Nanobody substitutions against a Pseudomonadaceae DUF1652 protein

The starting design was a nanobody (VHH) that sat across a strand and a neighboring helix of its target, a DUF1652 domain-containing protein from Pseudomonadaceae.

Target sequence: MNPPSCHDVAELLHRSYPLFDFTCDRQEDGRYLISLQSRYTSTPRTNVIGIHGNELRTDRQVRDLGMELICGLM

Starting nanobody: QVQLQESGGGLVQAGDSLRLSCTTSGSIEIPFAMGWFRQAPGEEREFGASILLGGRTDYADSVKGRFTISRDNAKNTVYLQMNSLKAEDTAVYYCAAGRSGLGRDSGEYDYWGQGTQVTVSS

Folding the sequences together gives this model.
Amino acid sequence: MNPPSCHDVAELLHRSYPLFDFTCDRQEDGRYLISLQSRYTSTPRTNVIGIHGNELRTDRQVRDLGMELICGLM
Amino acid sequence: QVQLQESGGGLVQAGDSLRLSCTTSGSIEIPFAMGWFRQAPGEEREFGASILLGGRTDYADSVKGRFTISRDNAKNTVYLQMNSLKAEDTAVYYCAAGRSGLGRDSGEYDYWGQGTQVTVSS
Repeated sequence: MNPPSCHDVAELLHRSYPLFDFTCDRQEDGRYLISLQSRYTSTPRTNVIGIHGNELRTDRQVRDLGMELICGLM
Repeated sequence: QVQLQESGGGLVQAGDSLRLSCTTSGSIEIPFAMGWFRQAPGEEREFGASILLGGRTDYADSVKGRFTISRDNAKNTVYLQMNSLKAEDTAVYYCAAGRSGLGRDSGEYDYWGQGTQVTVSS
């Protein structure tokens, strides 16, 4: 099974949460680093590591992860 | 590189409370998932509790209702509040990080602390 594409993950997150800017990078250990920042506030960018590809297999999973990440900022 | 350091262990009596802390250093990155495991002498390391970035938690049945995991993402710190301690809670407690989801298997965590001893006398 192919690992989730970082491009597709980041694109879906941007479409789903347009008030946030996301990046997605696959690390050497096969886990994902996803970073995010609000587009319209001066809050710092948050880098989140250790995300397993199993959380990123479906569009629903990616959107659910996005909400978890946003909630972690608060 | 991510480093985890536990603190707050000690010797207490049954029924007492303790609060463990685990601080992540060596990186500005925040682990998506954090957990606490414990290991009693002669036993295998066992799952205690886990918490995700957004606050979702999971607990082993043996500690549910007595232990509370929480995290402060701004301080990159996770806590384990242990209430109503019992002699069987005596163990070295390890902080773990790097697993997404609420994984109970120790093999699914990449970063580990050195451990802090908790001893509960009866």

Numbering is sequential along each chain, with no antibody scheme, and residues belong to the binder unless marked as the target's. In CDR1, the I30 and F32 backbones paired with the target strand at N47 and I49, while the F32 ring lay between strand and helix. CDR2 covered the target helix around E68, and CDR3 reached target R31 and H52. Every structure and outcome here reflects a computational prediction, and none was measured in a lab.

Each candidate was built on and compared with the template, meaning the best design up to that point.

1. L53R and G55R replaced a leucine resting on target V48, L69 and G72 and a glycine that grazed target E68. The candidate was predicted to bind far worse, and it could not be placed reliably. Putting a charge on that nonpolar patch was a plausible cause, though the two substitutions were not separated here.

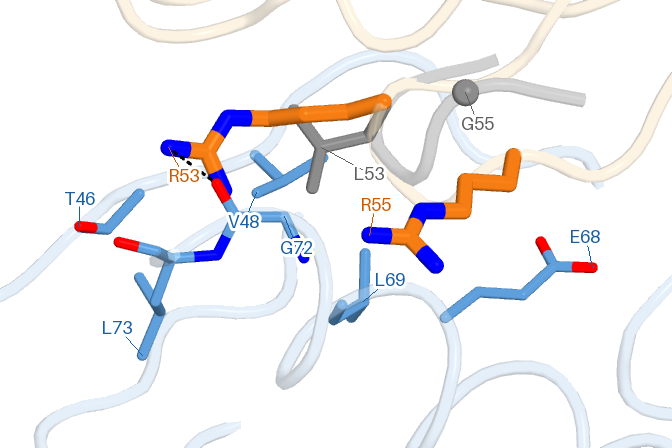
L53R and G55R near target V48, E68, L69 and G72, with old side chains gray, new ones orange and target residues blue. Throughout, dashed lines are the polar contacts of just the one model drawn; the description keeps to bonds found in a majority of the models.

2. L52F and L53Q changed the leucine against target E68 and its neighbor on the target's V48, L69 and G72 patch. Computed binding went down sharply, leaving no dependable pose. Polar glutamine may have suited the patch poorly, or the ring may have crowded position 52.

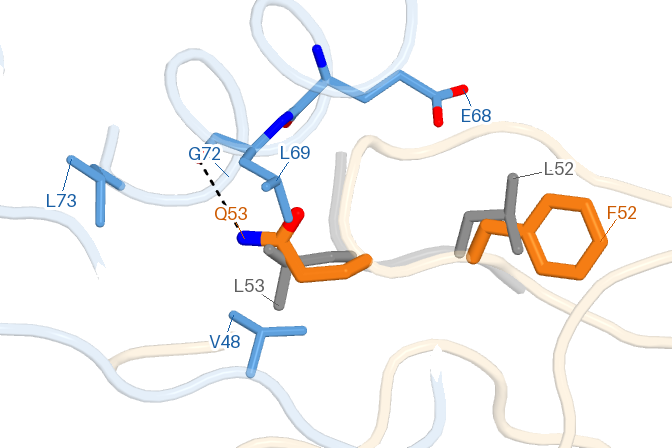
L52F and L53Q beside target V48, E68, L69 and G72.

3. G55R was tried alone, at the glycine that skimmed target E68. It was expected to hurt. The arginine hydrogen-bonded to the backbone of target C71, but L53 lost target G72 and R56 stopped packing against target E68. The new bond apparently did not repay the disturbance to CDR2.

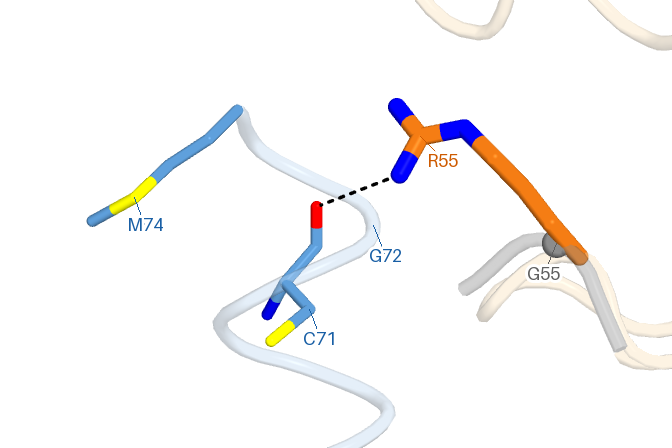
G55R with target C71, G72 and M74.

4. L52H and R99N replaced the leucine on target E68 and an arginine that lay against target H52, close to the like charge of target R31. The pair was predicted to be strongly deleterious. With no trustworthy placement, there were no contacts to show which substitution was responsible.

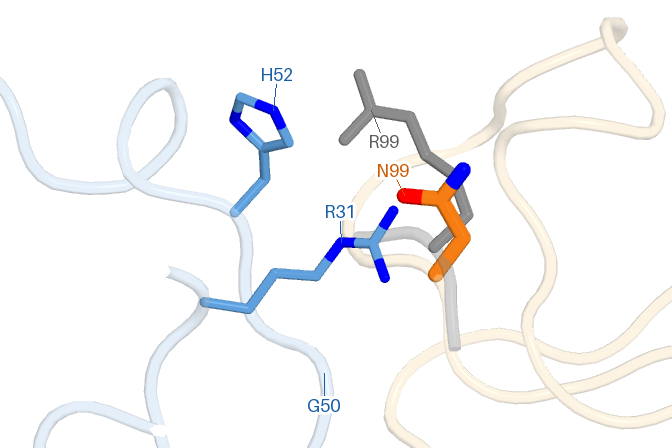
R99N near target R31, G50 and H52.

5. I30A shortened a residue whose backbone hydrogen-bonded to target N47 and I49. Computed binding went down, and the pose became uncertain. Alanine can make the same backbone bonds, so the contacts did not explain this. Beta-branched isoleucine may have favored the extended shape needed for strand pairing.

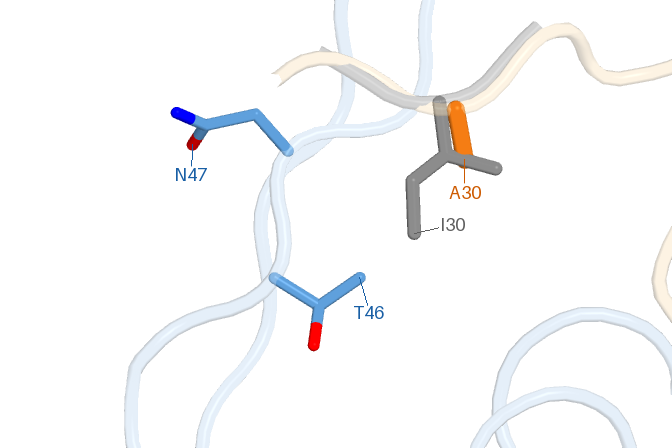
I30A alongside target T46 and N47.

6. E108G removed a CDR3 side chain that had no consistent contact with the target. This candidate was predicted to bind better and became the template. G108 only brushed target R31, too little to account for the gain, so an effect on loop conformation was one possibility.

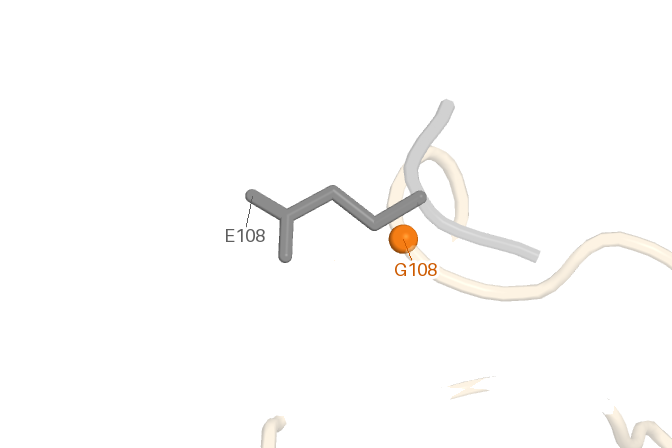
E108G, with no target residue near enough to draw.

7. E29L and L52E changed a glutamate lying across target L33, N47 and I49 and the leucine on target E68. Together they were expected to hurt badly, and no reliable pose emerged. Repulsion between E52 and target E68 was a reasonable suspect, although L52E was never tested alone.

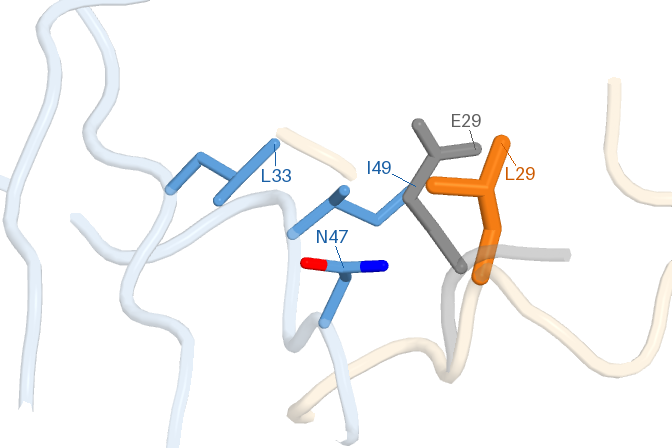
E29L with target L33, N47 and I49.

8. P31F replaced a proline that lightly touched target I49. Computed binding fell steeply, and the nanobody had no well-defined placement. Proline may have held the strand-pairing residues on either side in shape, or there may have been no room for a phenyl ring.

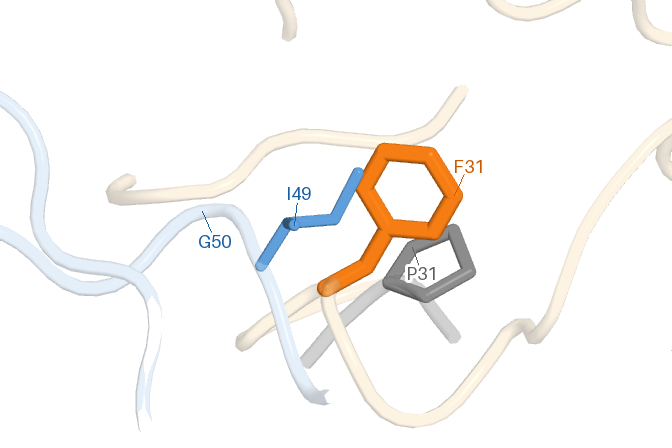
P31F near target I49 and G50, with the variant laid onto the earlier design's pose.

9. I30P returned to the isoleucine whose backbone paired with target N47 and I49. The candidate was predicted to bind much worse, without a convincing pose. Proline lacks an amide hydrogen and fits strands poorly, so it probably broke the pairing.

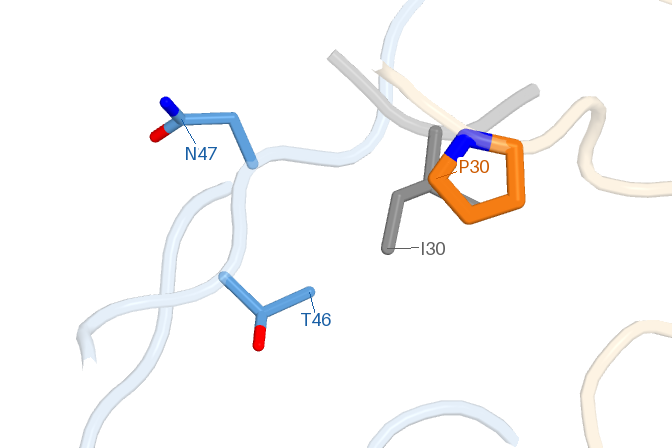
I30P alongside target T46 and N47.

10. F32W and S100Y enlarged the ring nestled among target V48, I51, L65, E68 and L69 and the serine against target I51 and H52. The combination was predicted to be highly deleterious. W32 kept the same partners, but Y100 retained only target H52. Although R56 gained a salt bridge to target E68, E29, L52 and L53 lost their packing with target L33, E68 and G72, respectively. Extra bulk at either site may have shifted the whole interface.

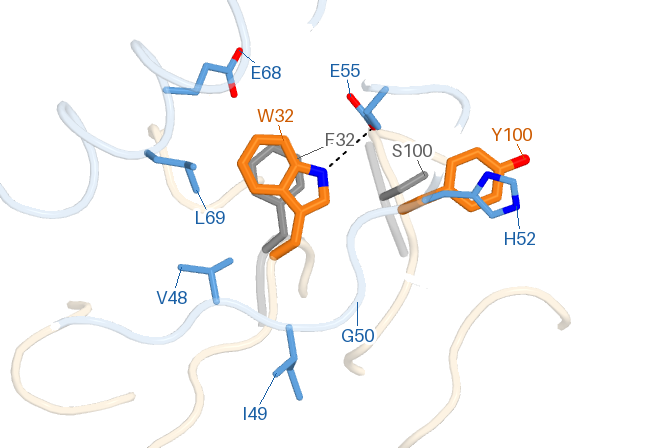
F32W and S100Y among target V48, I49, H52, E68 and L69.

11. G108A added a methyl group to the glycine that brushed target R31. Computed binding went down. A108 made the same faint contact, while R56 gained a salt bridge to target E68 and E29 lost target L33. Since glycine outperformed both alanine and glutamate, backbone freedom may have been what mattered here.

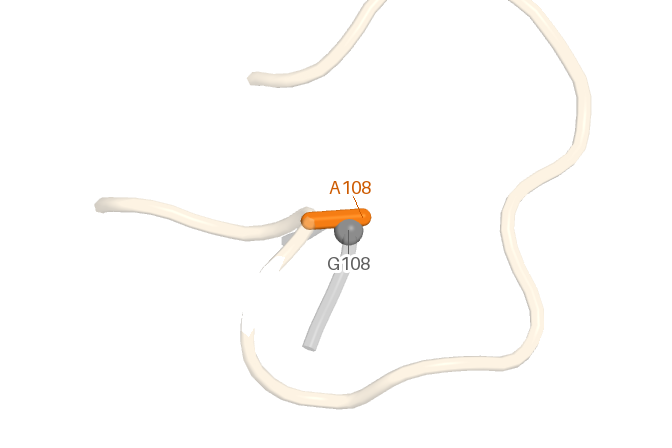
G108A, with no target residue within drawing range.

12. G54N put a side chain on the glycine whose backbone hydrogen-bonded to target E68. It was expected to hurt considerably. N54 only grazed target E55 and E68, F32 and L52 came off target E68, and E29 left target L33, while R56 formed a salt bridge with target E55. The turn probably needed glycine to sit close to the helix.

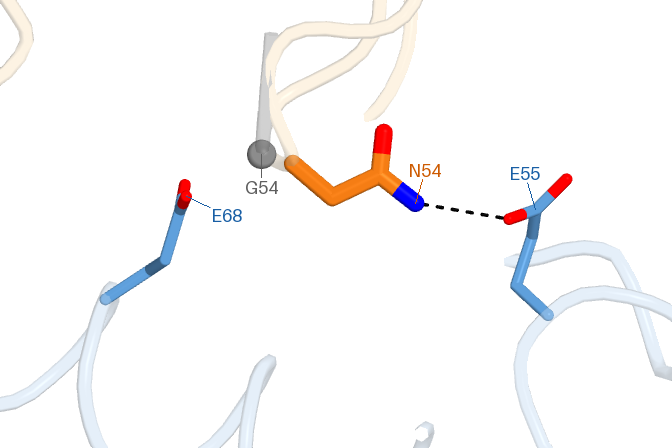
G54N near target E55 and E68, with the old binder laid onto the new pose.

13. E29A trimmed the glutamate that lay over target L33, N47 and I49. It was predicted to be roughly neutral and was not kept. Alanine still met target N47 and I49, suggesting that neither the charge nor the reach to target L33 counted for much.

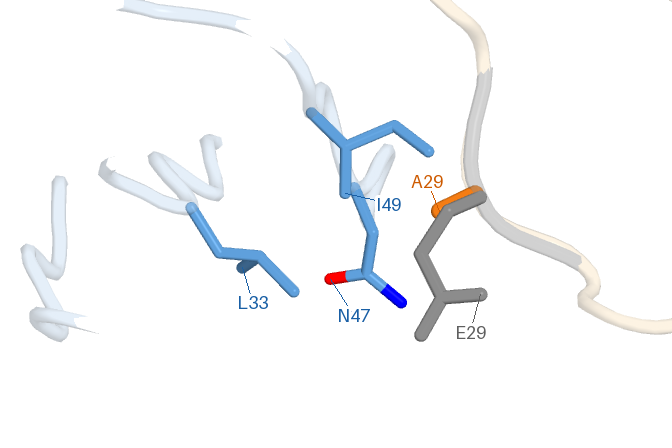
E29A with target L33, N47 and I49.

14. E29L and L53F changed that same glutamate and the leucine on target V48, L69 and G72. Computed binding went up, and both substitutions entered the template. L29 rested on target N47 and I49, while F53 kept the leucine's partners and added target T46. Broader coverage of the nonpolar patch was a likely reason, but neither substitution was tested alone.

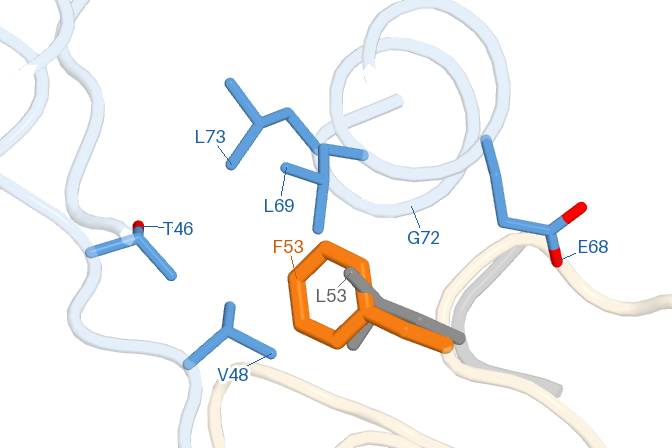
L53F among target T46, V48, L69 and G72.

15. L52H, this time alone, replaced the leucine against target E68. The candidate was predicted to bind worse. The histidine hydrogen-bonded to target E68, but that glutamate lost its packing with F32 and its bond to the G54 backbone. One new polar contact seemed to have displaced two more useful interactions.

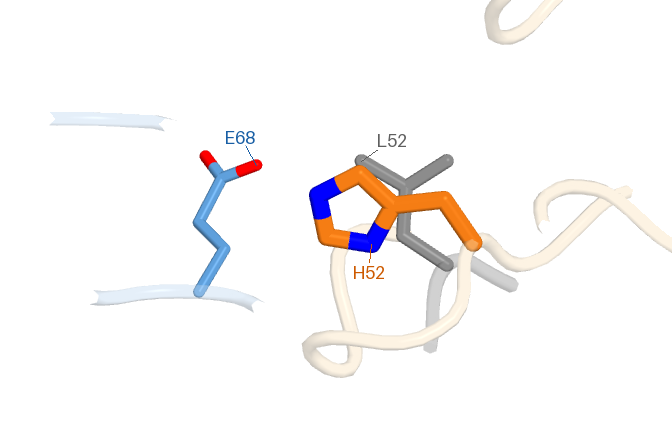
L52H beside target E68.

16. L29V shortened the leucine resting on target N47 and I49. Computed binding stayed about level, and the template kept leucine. Valine touched only target I49, which again suggested a tolerant position.

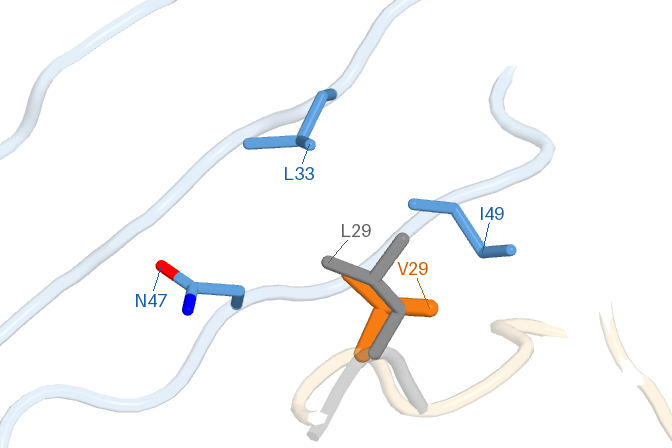
L29V with target L33, N47 and I49.

17. R99S replaced an arginine that, in this template, made only glancing contact with target R31 and G50. It was predicted to be strongly beneficial and was kept. S99 itself just skimmed target G50 and H52, and S100 lost target I51, but the G55 and G101 backbones gained hydrogen bonds to target E68 and E55, respectively. Removing a bulky positive group near target R31 probably eased repulsion and let the loops settle.

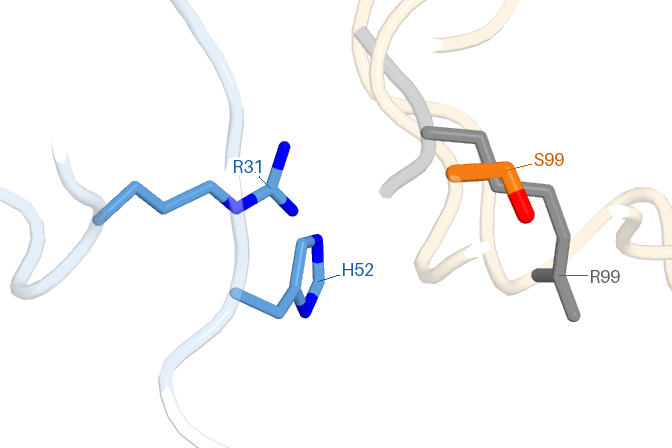
R99S near target R31 and H52.

The best design overall was candidate 17, carrying E29L, L53F, R99S and E108G. It was predicted to bind far better than the starting nanobody, and its interface was modelled with confidence.

Final nanobody: QVQLQESGGGLVQAGDSLRLSCTTSGSILIPFAMGWFRQAPGEEREFGASILFGGRTDYADSVKGRFTISRDNAKNTVYLQMNSLKAEDTAVYYCAAGSSGLGRDSGGYDYWGQGTQVTVSS

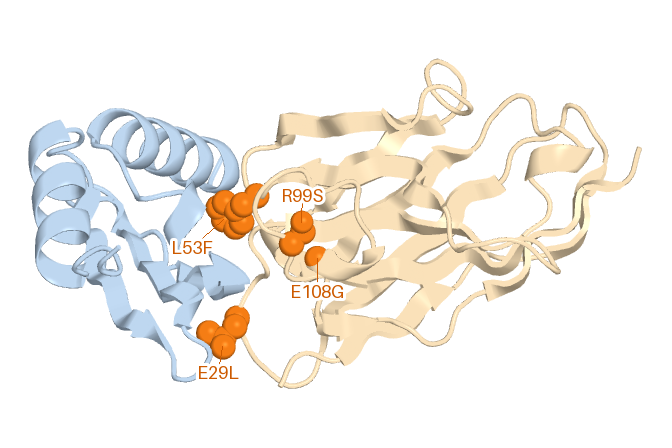
The whole final complex, with the target pale blue, the binder pale orange and the side chains that differ from the start as orange spheres.

For this target, the predictions favored a binder that paired with the exposed strand and filled the nonpolar surface beside it. That meant isoleucine at 30 and proline at 31 around the backbone bonds to target N47 and I49, phenylalanine at 32 between strand and helix, and a large hydrophobic residue at 53. Target E68 was best held by leucine at 52, glycines at 54 and 55, and a salt bridge from R56. In CDR3, the predictions preferred a small, uncharged residue at 99 and glycine at 108, with D110 meeting the charge of target R31. Position 29 tolerated several side chains.

The predictions disfavored alanine or proline at 30, a phenyl ring at 31, histidine at 52, and asparagine at 54 or arginine at 55, even where a new hydrogen bond or salt bridge appeared. Polar or charged residues at 53, an acid at 52 and extra bulk at 32 or 100 also looked best avoided, though that evidence came only from paired substitutions.